Designing a minibinder against a Planctomycetia DUF6924 protein

The target is a DUF6924 domain-containing protein from Planctomycetia, and the sequence used here may be just one domain of it. Its binding site combines helices, strands and loops, with hydrophobic isoleucines and a methionine among polar and charged side chains.

Target sequence: MKYTHRAYVVIIALLTGCGVPPNQMTDQDEQNPWVIRIDFTDNEKWAVVCDLIAAPQIDIGQKIYAYVQYKDEKRYADMDCHELVQSLPNDYPGFFCFMVDATTLNDDEHPILVVGFSPNSVEMEDYQRTPKQTPLSEIKTFRAIPATIQSIENNLSIANMDFEDFADSVDSDGVFRGFPR

The starting minibinder, 92 residues long: GDARWLVPAILRLSANRVTVIARRADAPPDDVDDPVTVEFDLSLVGDDPTEVTVDSPNVDQVFAQRTGPGRFELHVYDRDGNALDPIRLKLR

Every structure and effect on binding below is a prediction model's presumably reasonable guess, not a measurement. A script makes each candidate from the baseline, meaning the best design so far. Residues belong to the binder unless marked as the target's.

What happens with Ile10 to Trp and Pro86 to Met? Predicted affinity falls sharply. Ile10, in the first strand, rests against target Ile12 and Ile158 and forms a backbone hydrogen bond with target Ala13, while loop residue Pro86 has no steady partner. The model cannot place the candidate reliably. Tryptophan may be too bulky here, though replacing proline could also loosen its loop.

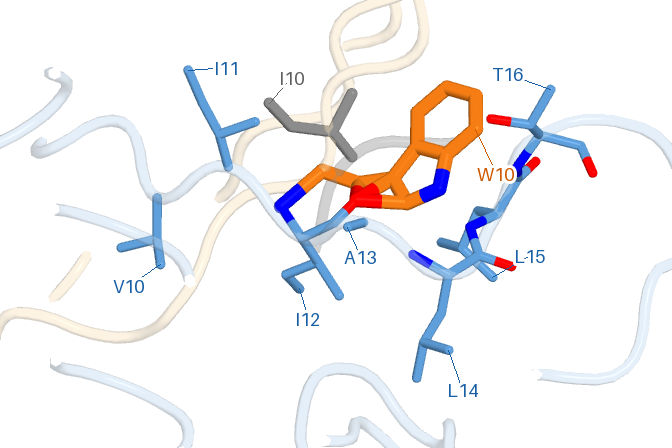
Ile10 to Trp near target Ile12 and Ala13, with the old side chain gray, the new one orange and target residues blue. In every panel, a dashed line is a polar contact in that particular model; only those that persist from model to model count as bonds in the text.

How about Leu6 to Phe, Ile10 to Leu and Ala22 to Leu? This candidate ranks far lower. Leu6, in the opening loop, lies against target Ser151 and Met161, and second-strand Ala22 grazes target Val9. All three replacements are hydrophobic, yet no dependable binding arrangement emerges, suggesting that shape matters as well as greasiness.

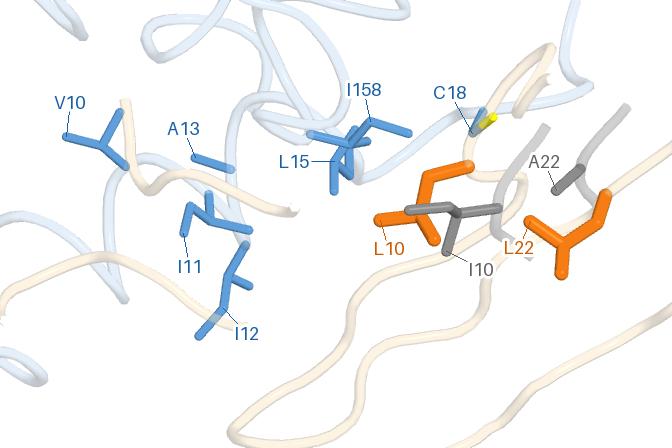
Ile10 to Leu and Ala22 to Leu, with target Ile12, Ala13 and Ile158.

What do Arg12 to Val, Ala25 to Met and Arg88 to Ser do? They are predicted to destabilize the complex greatly. Met25 adds contact with target Met161, but Val12 only brushes target Leu14, where arginine packed. In the seventh strand, Ser88 keeps a backbone hydrogen bond to target Asn160 but loses arginine's packing there and its salt bridge to target Asp162. The binder shifts, breaking Ile10's backbone bond.

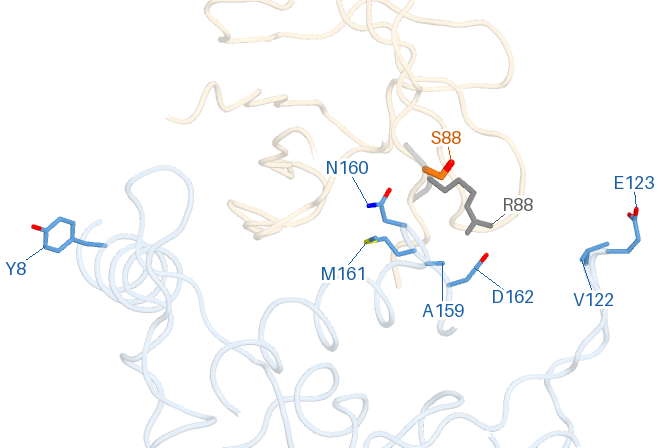
Arg88 to Ser beside target Asn160 and Asp162.

How does the model judge Ala3 to Arg with Pro86 to Ile? It finds binding much less likely. Neither loop position starts with a steady contact, and afterward Ile86 merely skims target Asn160. The harm may be indirect: the binder moves, separating Ile10's backbone from target Ala13 and Pro28 from target Arg181.

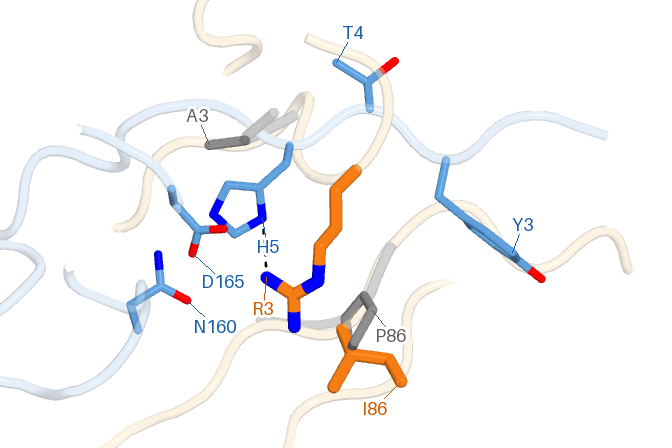
Ala3 to Arg and Pro86 to Ile near target His5 and Asn160, with the old binder overlaid on the new pose.

What follows from Leu6 to Gln, Val7 to Trp and Pro29 to Asp? Predicted affinity drops steeply. With no trustworthy placement, the reasons are guesses. Glutamine puts a polar group by target Met161, tryptophan adds bulk where valine grazes target Asn155 and Asn160, and aspartate may repel target Asp59, against which Pro29 sits.

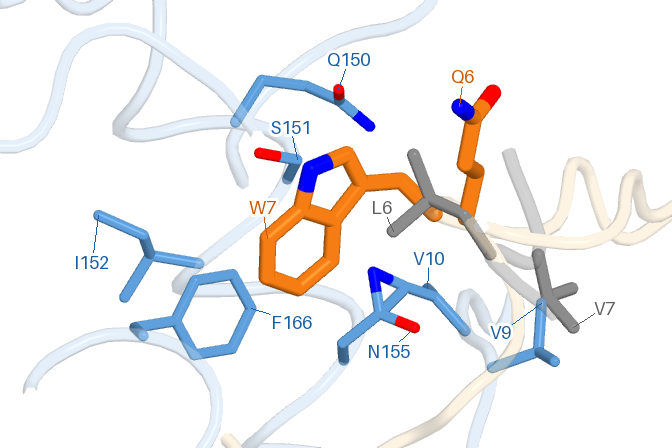
Val7 to Trp and Leu6 to Gln, overlaid on the earlier pose near target Ser151 and Asn155.

Where do Glu73 to Met, Pro86 to Phe and Leu89 to Gln leave the design? It ranks far below the baseline. Of the original residues, only Leu89 even brushes the target, at its Ile158, so contacts do not explain why the model can no longer settle on a complex.

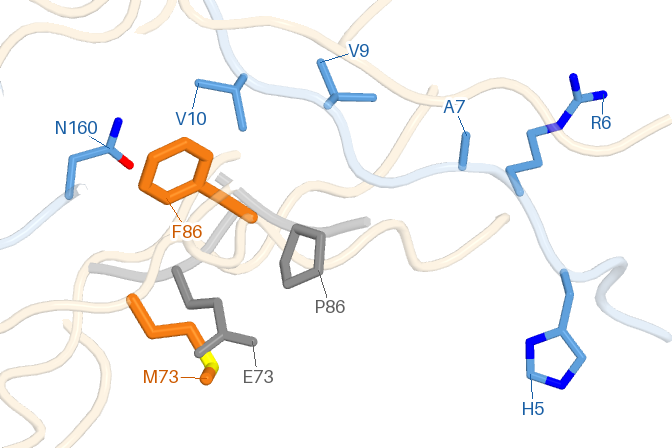
Pro86 to Phe and Glu73 to Met, with target Arg6, Val9 and Asn160.

And Val7 to Ala with Leu13 to Val? By the model, this pair is far less likely to bind. Both substitutions shorten loop side chains that meet the target only lightly, Leu13 at target Leu15. The binder's position becomes uncertain, which such faint contacts hardly account for.

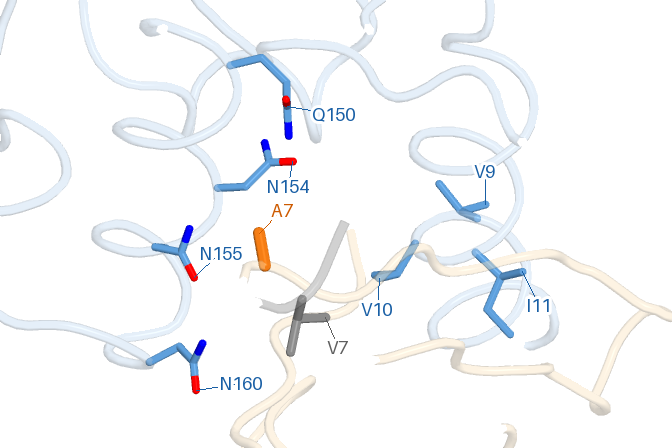
Val7 to Ala near target Asn154, Asn155 and Asn160.

What comes of Leu6 to Lys, Ala25 to Gly and Glu73 to Gln? The complex is predicted to be much less stable, and its geometry is unresolved. Lysine would bring a charge against target Met161, while glycine removes the methyl group resting on target Phe179. Either could spoil hydrophobic packing.

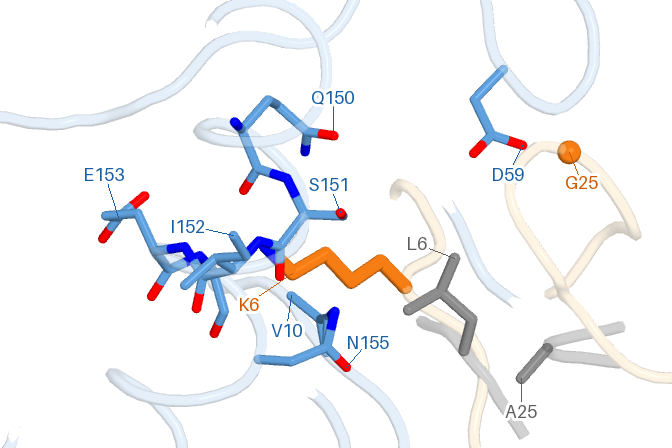
Leu6 to Lys and Ala25 to Gly, overlaid on the earlier pose near target Asp59, Ser151 and Asn155.

How do Leu13 to Pro and Ile21 to Phe fare? Predicted affinity rises, and this candidate becomes the baseline. Pro13 settles against target Pro21, replacing leucine's glancing contact with target Leu15. In the second strand, Phe21 retains the contact with target Ile60 and offers it a broader hydrophobic face. The binder shifts and gives up Ile10's backbone bond to target Ala13. Better packing may compensate, but neither substitution can be credited alone.

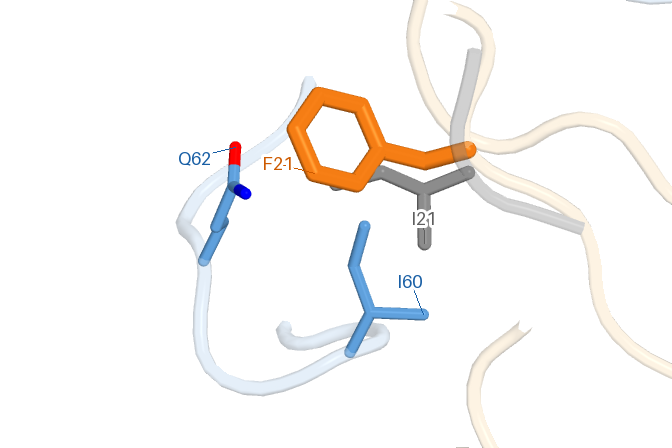
Ile21 to Phe beside target Ile60 and Gln62.

What about Pro8 to Val and Arg12 to Glu? Together they rank far lower. Loop residue Pro8 sits against target Asp59 and Ile60, whereas valine meets target Ile64 instead. Glu12 loses arginine's faint contacts. As the binder moves, Leu6 trades target Ser151 and Asn155 for target Phe179, and Ile10 leaves target Ile158. Proline's rigid ring may help keep this stretch aligned.

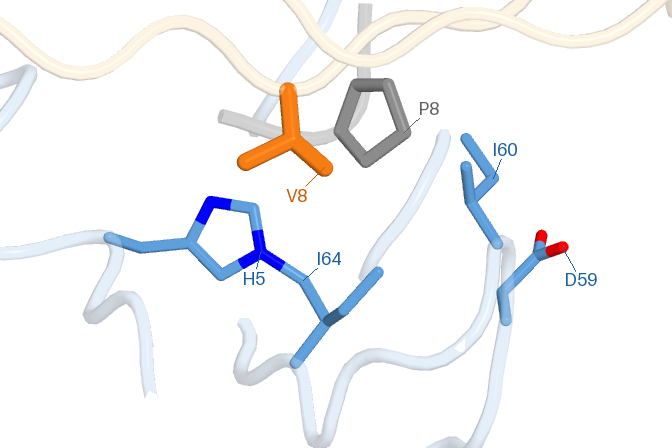
Pro8 to Val among target Asp59, Ile60 and Ile64.

What is the effect of Asp26 to Ile and Arg92 to Leu? Predicted affinity falls a long way. Ile26 turns a light touch on target Pro180 into packing, but Leu92 loses arginine's contact with target Gln28. Pro28 and Pro29 also come away from target Arg181 and Asp59, so the new contact may come at the expense of the surrounding loop.

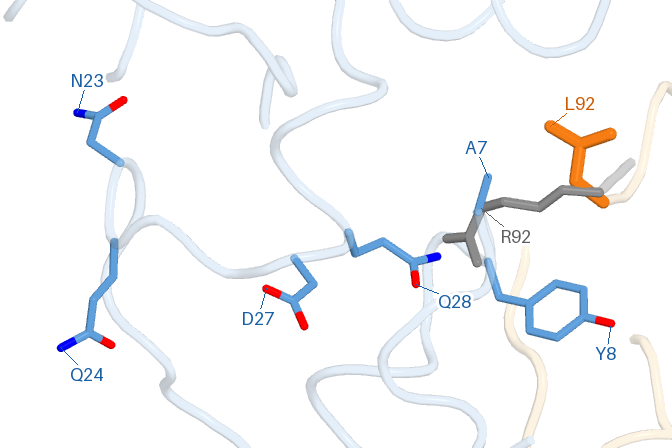
Arg92 to Leu near target Asp27 and Gln28.

How does a candidate with Leu11 to Arg, Arg12 to Glu and Lys90 to Arg compare? It ranks higher, and all three substitutions enter the baseline. Leu11 lay against target Asn23, while the longer, polar Arg11 hydrogen bonds to target Gln62. Arg90 preserves lysine's packing and backbone bond with target Ile158, and Glu12 has no steady partner. The binder also repositions, giving Val7 and Pro8 backbone hydrogen bonds to target Asn154 and Gln150, which plausibly contribute. Since Glu12 is tolerated here, Pro8 to Val looks the likelier cause of that earlier pair's decline.

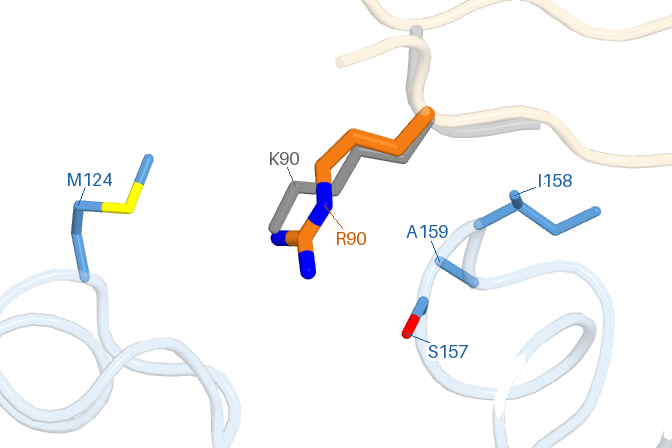
Lys90 to Arg beside target Ser157, Ile158 and Ala159.

What happens with Arg4 to Lys, Arg11 to Leu and Phe21 to Ile? The model makes binding less likely. Lys4 keeps the salt bridge to target Asp165 and adds packing, but positions 11 and 21 both let go of target Gln62. The new backbone bonds from Val7 and Pro8 vanish too. Fresh contacts between Ile10 and target Gln24 and Met25 apparently do not make up the difference.

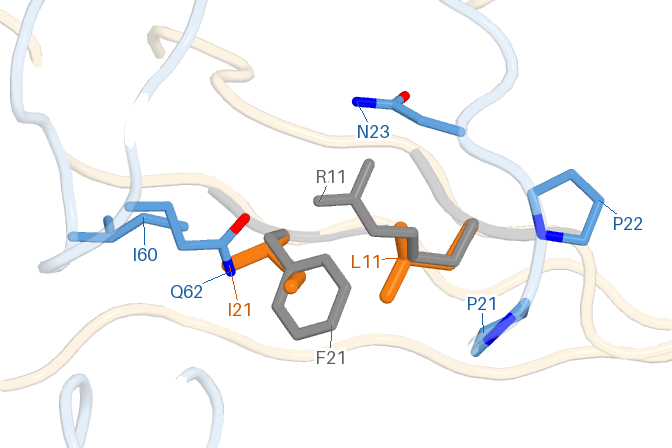
Arg11 to Leu and Phe21 to Ile near target Asn23, Ile60 and Gln62, with the old binder overlaid on the new pose.

Where does Pro8 to Ser with Arg90 to Asn rank? Below the baseline. Ser8 stays against target Asp59 and Ile60 and hydrogen bonds to the aspartate, but the loop's backbone bonds to target Gln150 and Asn154 are lost. Asn90 holds target Ile158 much as arginine does, so a more flexible opening loop is the likelier explanation.

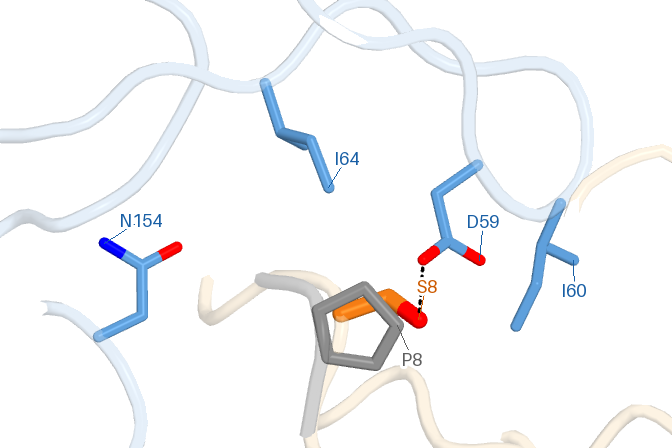
Pro8 to Ser near target Asp59, Ile60 and Asn154.

What do Leu6 to Arg, Arg71 to Gln and Arg90 to Ile bring? A large fall in predicted affinity, with no convincing bound structure. Leu6 now nestles among target Ser151, Asn155 and Met161, where a long, charged side chain may fit poorly. Arg71 only grazes target Ala159, but branching at position 90 could disturb the pairing with target Ile158.

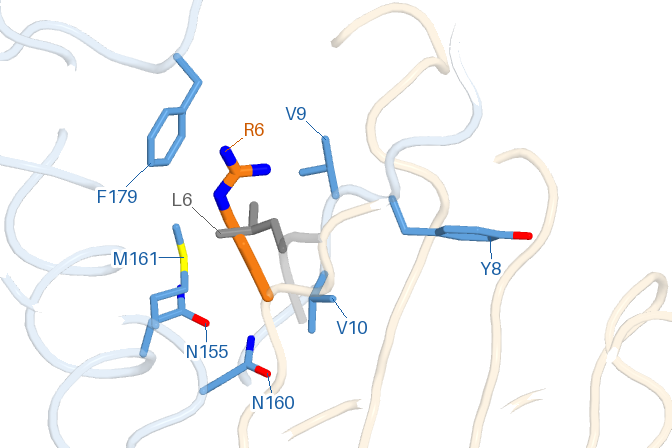
Leu6 to Arg near target Asn155, Met161 and Phe179.

How about Leu6 to Tyr and Pro8 to Glu? These are predicted to destabilize the complex severely, and the model cannot dock the binder with confidence. Tyrosine may crowd leucine's niche, while glutamate removes proline's rigidity and would put a negative charge beside target Asp59.

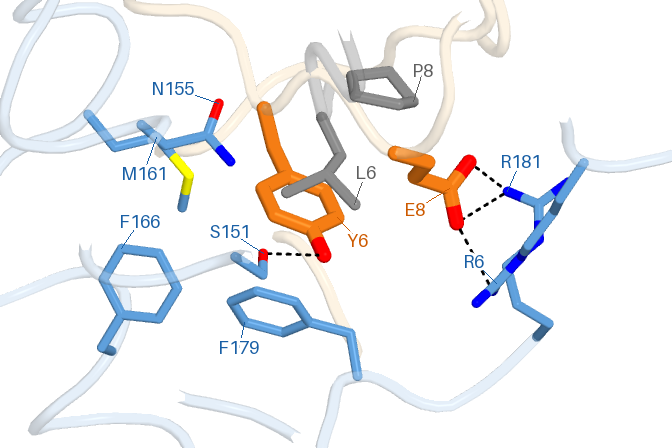
Leu6 to Tyr and Pro8 to Glu, with target Ser151, Asn155 and Met161.

What results from Pro8 to Ala and Leu89 to Pro? Predicted affinity falls. Alanine still touches target Asp59 and Ile60, but, as with serine, the backbone bonds to target Gln150 and Asn154 disappear. Target Ile158 also loses Ile10's packing and Arg90's backbone bond, perhaps because Pro89 distorts the seventh strand.

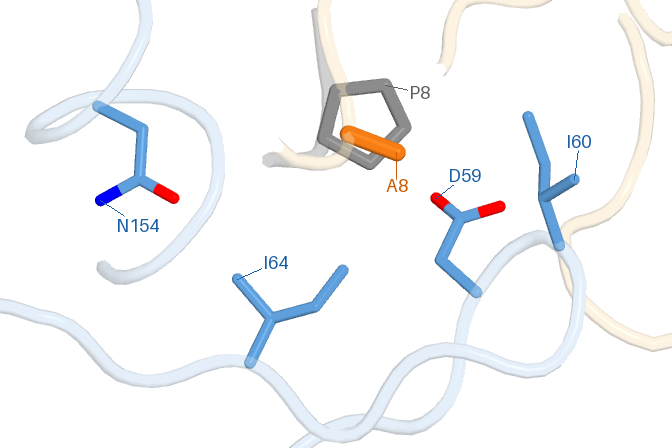
Pro8 to Ala beside target Asp59, Ile60 and Asn154.

And Arg4 to Trp with Arg88 to Ser? This candidate ranks far lower. Uncharged tryptophan cannot replace the salt bridge to target Asp165 and finds no steady contact. Ser88 keeps the backbone bond to target Asn160 but seems too short to lie against it. The binder shifts, again losing the backbone bonds to target Gln150 and Asn154.

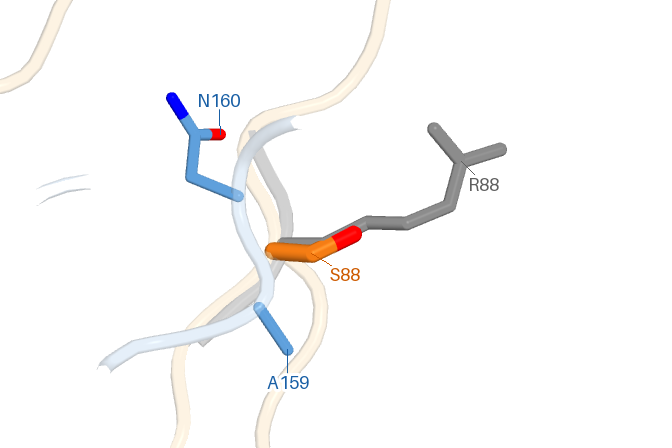
Arg88 to Ser beside target Ala159 and Asn160.

The best design overall carries Leu11 to Arg, Arg12 to Glu, Leu13 to Pro, Ile21 to Phe and Lys90 to Arg. It ranks far above the start, and its interface is predicted with confidence.

Its sequence: GDARWLVPAIREPSANRVTVFARRADAPPDDVDDPVTVEFDLSLVGDDPTEVTVDSPNVDQVFAQRTGPGRFELHVYDRDGNALDPIRLRLR

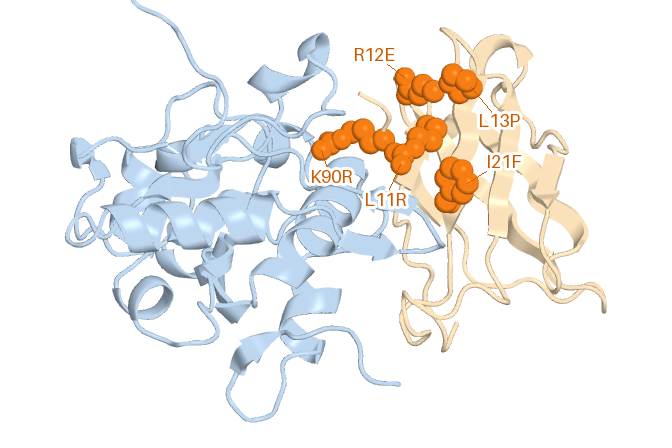
The final complex, with the target pale blue, the binder pale orange and side chains that differ from the start as orange spheres.

For this target, the predictions favor a well-defined opening loop whose backbone, from Trp5 to Pro8, hydrogen bonds to target Gln150, Asn154, Asn155 and Asn160. They prefer a medium-sized hydrophobic leucine at position 6, against target Met161, and a rigid proline at 8, against target Asp59 and Ile60. Val7 and Ile10 cover target Ile158, which also pairs with the backbone at position 90. An aromatic ring at 21 and a long hydrogen bond donor at 11 appear to suit target Ile60 and Gln62.

Around that core, the favored design puts positive charges at 4 and 23 opposite target Asp165 and Asp59, lays the long Arg88 along target Asn160, and rests the loop from Ala25 to Pro29 on target Phe179, Arg181 and Asp59. The predictions discourage aromatic, polar or charged residues at 6, replacing Pro8, shortening Arg88, and trading the opening loop's backbone bonds for extra packing. Because every candidate changes several residues at once, each of these preferences remains an inference.